A glutamine on a helix, its polar side chain set among hydrophobic neighbours, distinguishes our site on the bacterial UPF0235 protein ANT_18430.

Target sequence: MSREKREFRLHDGKTGAAITVRVTPRASKNEIYEILDDGTVKIRLTAPPVEGKANEALIDFLSEVLDVPRTSLEIVAGETGRDKIVTVLNLDASTVQARILQHLS

Starting nanobody: QWQLVESGGGLVQAGGSLRLSCTASGFTFSLNIMGWYRQTAGNEREWVAFIDTGGRTKYADSVKGRFTISRDNAKNTVYLQMNSLKPEDTAVYYCATIAKAGLFYELYWGQGTPVTVSS

Folding the sequences together gives this model.
């Protein structure tokens, strides 16, 4: 049975999560290769280390991994750095974690 | 206990303006990224705007140049100034925040405030 008080703090039936990712560009393939003890998800992307290109590739990759539309994802912090916070709509945190782990190389 | 309370929604003619407010309690407002989302009937909730702790803003393409997000940390309040409104902006608007919950962040939002833009 759900925890009514915590789920009530979300104020509707929709869920959302966020993940911290660390991006390494110019890799040989797109992959999740490590999850750090603090929960940071380390991701390699083939995209060049050009800020807009890497961010677009990150969203495309996460859309595929999490099986959500691109419009469910947004980089809300760290757009210019290697460590970023990405919000995920319409998918709860436990499912996000499970899908990340399923794709860990 | 997290609490986000939106206000300022209503009915407005196309081309008009509205200012939405969201007052937060139960967390350290100045340390949280704040945002706005919206949901039209029969559709999924979509992102509109974010403002980070340093005041940096980001907008969805559909609202750029028309909407402005801002924050007043002394009042624990985030605002969405909506100008040049279009009928397609009709939605329930939700204030949102991101807070750490264990290893991952959770996205929280309020009950929403409805906005109707008539043609």

That glutamine is target Q97. All structures here, and all verdicts on binding, are computed rather than measured. Numbering runs sequentially along each chain, without an antibody scheme. Mutations are always in the binder, and each mutant is built on and compared with the incumbent, the best design so far.

## Mutant 1

Problem: Identify the impact of K58D, in CDR2, on binding strength.

Solution: Predicted binding strength decreases. The charge turns negative, but neither design docks reliably, so contacts cannot tell us why.

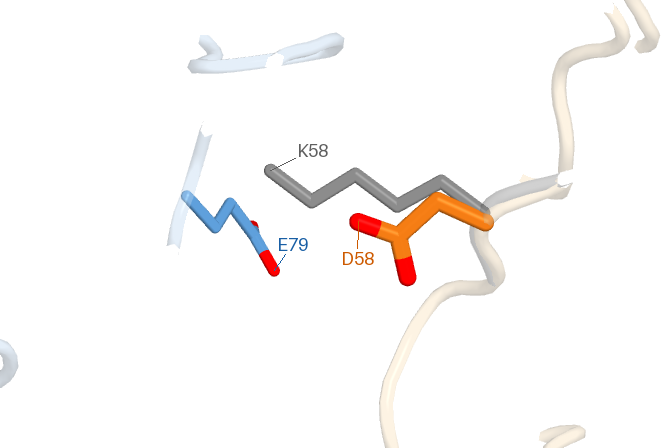
K58D beside target E79, with the old side chain gray, the new orange and the target blue. Each close-up shows one of several predicted models, with close polar atoms joined by dashes; a bond that most other predictions lack is treated as absent in the text.

## Mutant 2

Problem: Do I33D in CDR1, with I98L and L107Q in CDR3, leave binding intact?

Solution: No, they impair modelled binding. Two hydrophobic side chains become polar, but without a trustworthy pose we cannot assign blame.

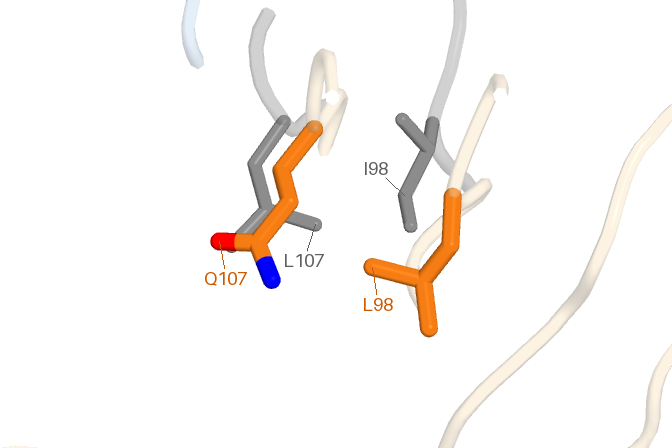
L107Q and I98L, with no target residue near enough to draw.

## Mutant 3

Problem: Suppose L103H enters CDR3. What happens to binding?

Solution: Little change is predicted. An imidazole replaces a greasy branch, the binder's placement remains uncertain, and we keep the starting design.

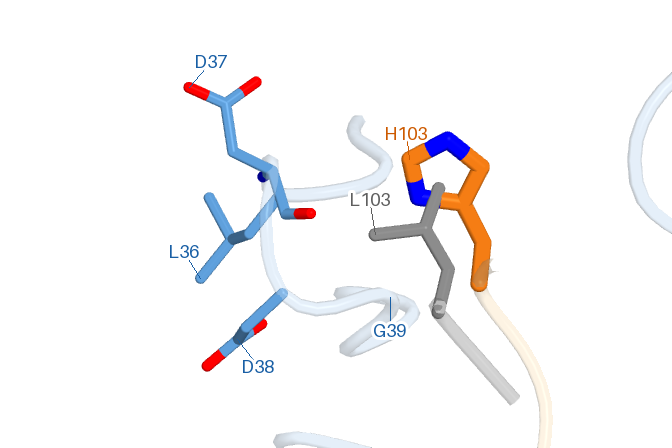
L103H with target L36, D37, D38 and G39.

## Mutant 4

Problem: How does a mutant with Y105E and Y108N compare with the incumbent?

Solution: It matches closely in predicted affinity. Removing two CDR3 aromatic rings leaves the docking unresolved, and the incumbent stays.

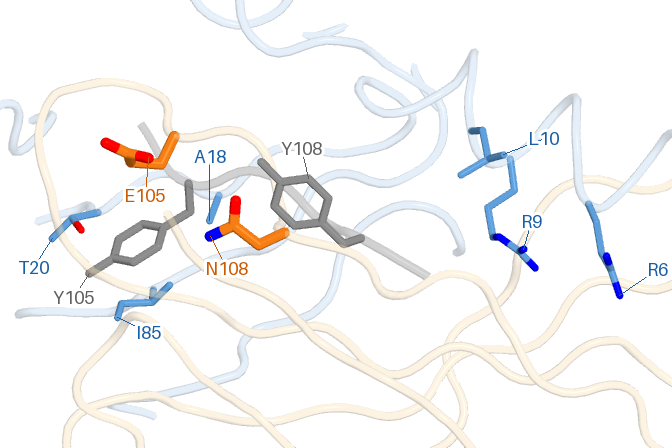
Y105E and Y108N with target R6, R9, L10, A18, T20 and I85.

## Mutant 5

Problem: Briefly: K58R, Y105K, E106Q and binding?

Solution: They improve it in the model, and all three carry forward.

A credible pose emerges. Binder R58 forms salt bridges with target E74 and E79, hydrogen-bonds to the I75 backbone and lies against V76. Arginine's broad, positive tip suits such acidic surroundings. Binder K105 pairs backbone to backbone with target A18, while binder Q106 only grazes the surface. Arginine plausibly contributes, but no mutation is isolated.

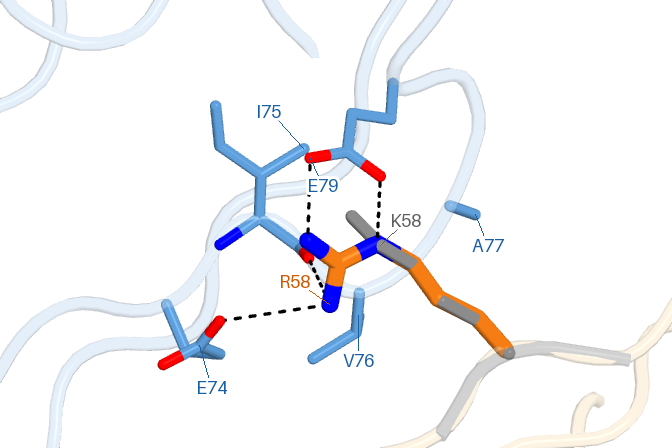
K58R with target E74, I75, V76, A77 and E79.

## Mutant 6

Problem: Identify the impact of R58S with L107F.

Solution: Computed binding strength decreases. Serine bonds to the backbone of target V76 but gives up both salt bridges. Binder F107 keeps the backbone bond to target G16 and adds packing against A17, T87 and L89, while binder W109 stops resting on target K14. The losses apparently outweigh the added packing.

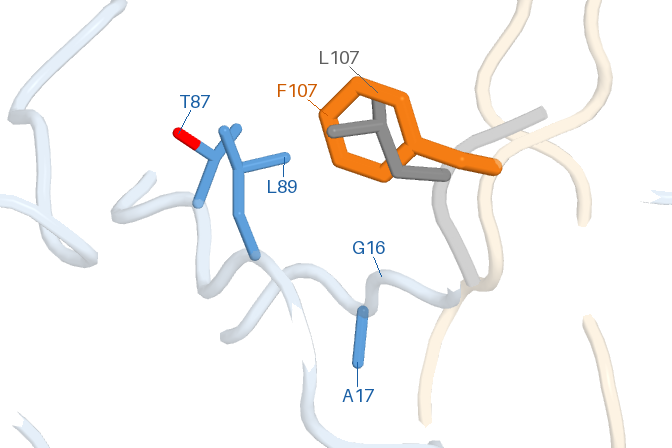
L107F with target G16, A17, T87 and L89.

## Mutant 7

Problem: Do T97L, Q106Y and Y108I, all in CDR3, leave binding intact?

Solution: No, they are predicted to impair it. Binder position 97 still lacks lasting contact, Y106 settles against target F8 and A93, and binder I108 keeps tyrosine's partners, target F8 and L10. However, binder F104 loses target V96, perhaps because the loop shifts.

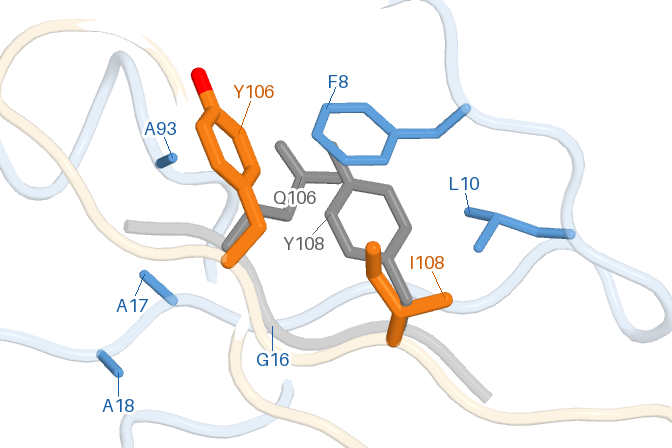
Q106Y and Y108I with target F8, L10 and A93.

## Mutant 8

Problem: Suppose we introduce I98L alone. What happens?

Solution: Binding is expected to improve, making this the incumbent.

Both isomers rest on target A18, so look at the neighbours. Binder L103 gains a backbone hydrogen bond to target Q97, and binder Q106 bonds to the backbones of target G16 and A93. Binder L103 and K105 lose packing on target G39 and A18, respectively. Moving the side chain's branch point may let CDR3 seat better.

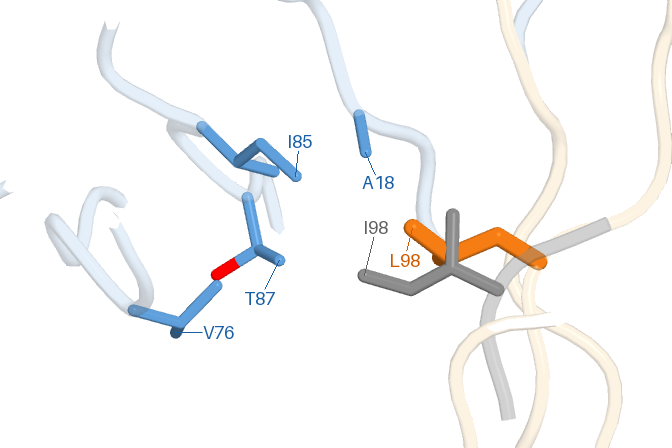
I98L with target A18, V76, I85 and T87.

## Mutant 9

Problem: Take a moment: how does L103D with Y108L compare with the incumbent?

Solution: It falls far short in predicted affinity. Binder L108 packs against target F8, where tyrosine only brushed L10. But binder D103 loses both the packing and the backbone bond to target Q97, which seems the likelier cost.

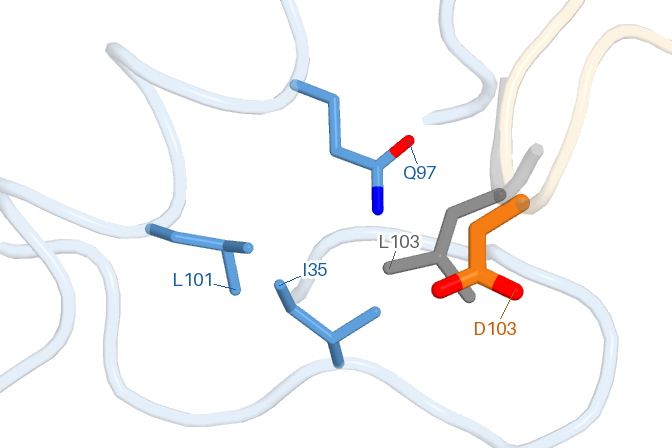
L103D with target I35, Q97 and L101.

## Mutant 10

Problem: Briefly: Q106D and binding?

Solution: It severely impairs predicted binding. The hydrogen bonds to target G16 and A93 vanish, as does binder L103's bond to target Q97. New packing by binder Y37 and L103 does not compensate. Aspartate may be too short, holding its charge too near the loop's backbone.

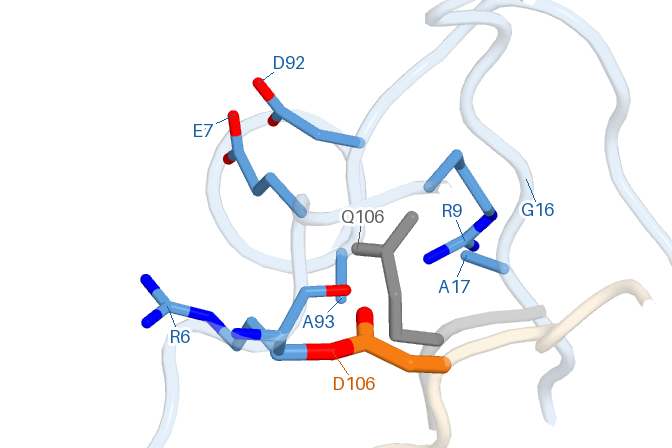
Q106D with target G16, A17, D92 and A93.

## Mutant 11

Problem: Identify the impact of L103P.

Solution: Modelled binding strength decreases. Proline still leans on target Q97, and binder Y108 gains target H11, but the backbone bond to Q97 disappears. Proline lacks an amide hydrogen and restricts the backbone, and either could explain that loss.

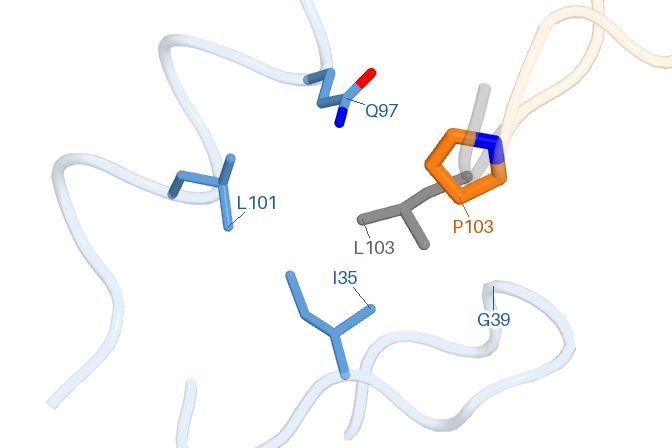
L103P with target I35, G39, Q97 and L101.

## Mutant 12

Problem: Do T57A, in CDR2, and Q106E leave binding intact?

Solution: Yes, and they improve it in the prediction, so both carry forward.

Binder position 57 has no persistent contact before or after. Glutamate trades glutamine's two hydrogen bonds for glancing contact with target G16, A17, A18 and A93. The contacts do not explain this gain, though it suggests that charge alone is not aspartate's problem here.

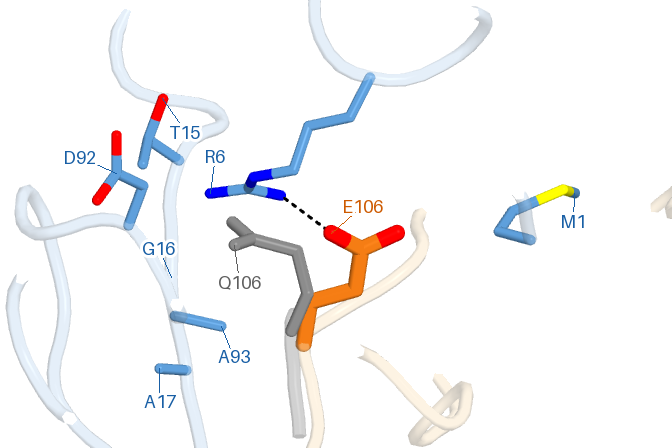
Q106E with target R6, G16, A17, D92 and A93.

## Mutant 13

Problem: Suppose I33P, K100R and E106Q arrive together. What happens?

Solution: The model expects little change, and the incumbent stays. Binder Q106 regains its bonds to target G16 and A93, and binder F50 gains target A77. Proline drops isoleucine's faint contacts with target A77 and I85, while CDR3 position 100 remains unengaged. Gains and losses may cancel.

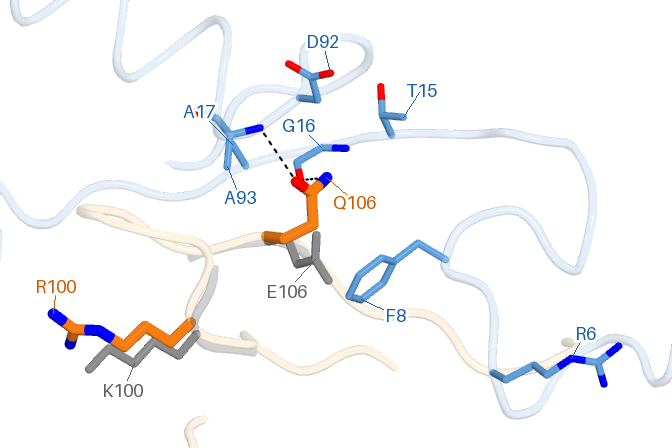
E106Q and K100R with target F8, G16 and A93.

## Mutant 14

Problem: How does I33T with G102D measure up to the incumbent?

Solution: It falls far short in computed affinity, and no reliable pose survives. Previously, binder I33 skimmed target A77 and I85, and binder G102 skimmed target Q97. CDR3 may need glycine's small size or flexibility, but the two effects cannot be separated.

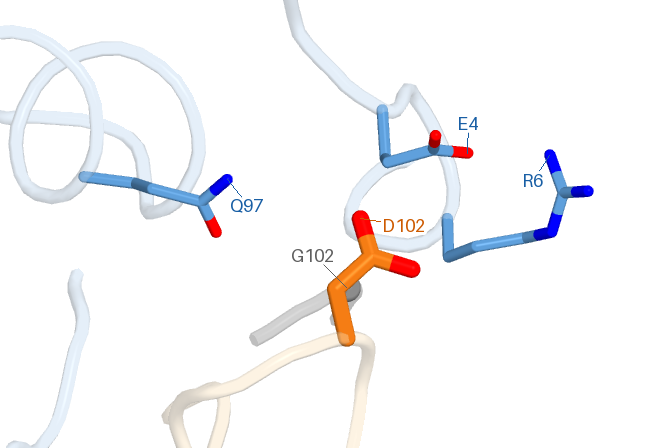
G102D with target E4, R6 and Q97.

## Mutant 15

Problem: Briefly: K100R alone and binding?

Solution: It impairs modelled binding. Neither side chain holds on to the target, yet binder W109 loses its hydrogen bond to the backbone of target K14. Any link is presumably indirect.

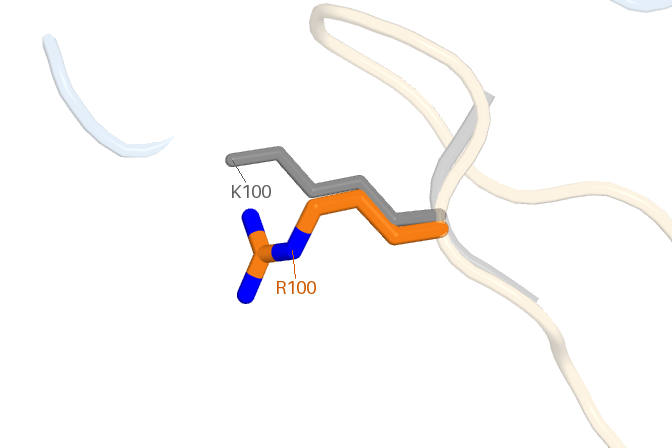
K100R, with no target residue within drawing range.

## Mutant 16

Problem: Identify the impact of N32T, in CDR1, with K100R and E106Q.

Solution: Predicted binding strength decreases. Binder positions 32 and 100 stay disengaged, while Q106 recovers its bonds to target G16 and A93. These contacts leave the decline unexplained, though K100R is unfavorable alone.

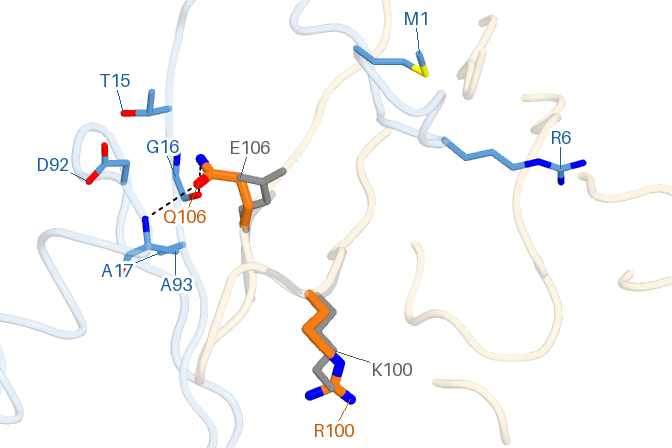
E106Q and K100R with target R6, G16 and A93.

## Mutant 17

Problem: Do F50Y, F104N and K105I leave binding intact?

Solution: No, predicted binding suffers greatly, and the pose becomes uncertain.

In the incumbent, CDR2's F50 lies on target V76, and binder K105 pairs with the backbone of target A18. Binder F104 nestles among target I19, V41, V96, Q97 and I100. Small, polar asparagine is a poor match for that largely hydrophobic pocket, making it the leading suspect of the three.

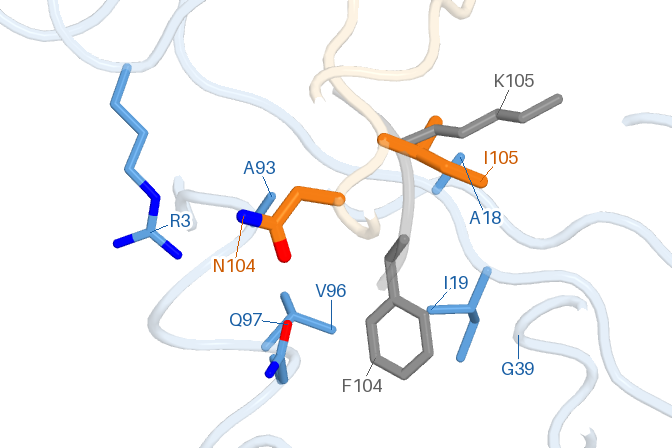
F104N and K105I with target A18, I19, V96 and Q97.

## Mutant 18

Problem: Suppose we introduce R56N in CDR2, with A101L and L103W in CDR3. What follows?

Solution: Binding is expected to weaken sharply. Binder position 56 stays unengaged, and 101 loses a light touch on target A93. Tryptophan reaches target I35 but lacks the backbone bond to Q97, and binder F104 loses target V41. The extra bulk may unseat the loop.

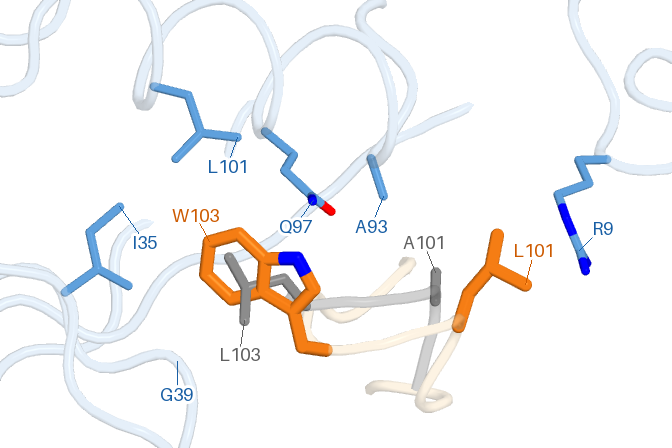
L103W and A101L with target I35, G39, A93 and Q97.

## Mutant 19

Problem: How does T28I, in CDR1, with K100R compare with the incumbent?

Solution: It falls short in predicted affinity. Binder position 28 has no stable contact either way, and R100 merely brushes target D38. Binder W109 again loses its bond to target K14, suggesting the same cost as K100R alone.

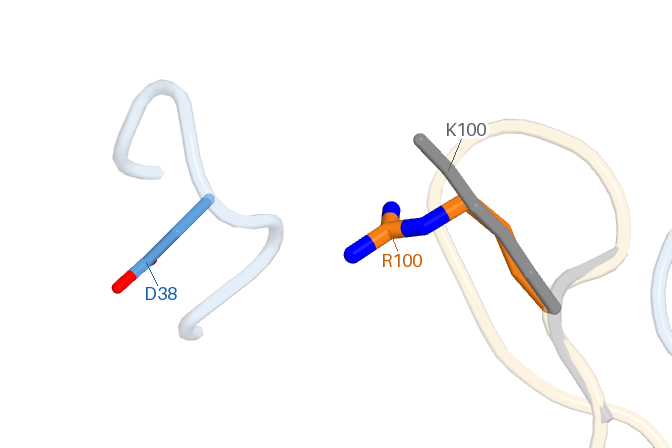
K100R with target D38.

## What the target wants

The best design overall is mutant 12: QWQLVESGGGLVQAGGSLRLSCTASGFTFSLNIMGWYRQTAGNEREWVAFIDTGGRARYADSVKGRFTISRDNAKNTVYLQMNSLKPEDTAVYYCATLAKAGLFKELYWGQGTPVTVSS

It carries T57A, K58R, I98L and Y105K, with position 106 back at its original glutamate. Its predicted binding is far better than the starting design's, with moderate confidence in the interface.

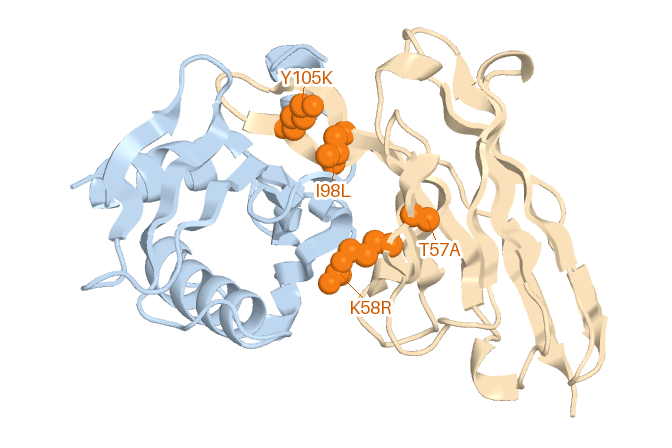
The final complex, with the target pale blue, the binder pale orange and side chains differing from the start as orange spheres.

The predictions favor a CDR3 that combines hydrophobic packing with backbone pairing. Aromatic F104 fills the pocket between the target's strands and helix, and binder L103 packs against and bonds to target Q97. Binder K105 and L107 pair through their backbones with target A18 and G16. At binder position 98, leucine beats isoleucine, the only gain traced to a single mutation.

Around target V76, they favor arginine at binder position 58, supported by aromatic W47 and F50. In the final model, R58 keeps its packing and its bond to the target I75 backbone, though not the earlier salt bridges. Framework E44 and W109 add hydrogen bonds to target N90 and K14.

The predictions argue against proline at binder position 103, aspartate at 106 and arginine at 100. Less certainly, because the mutations come in groups, they disfavor serine at 58, aspartate at 102 or 103, tryptophan at 103, and a small polar residue in place of F104.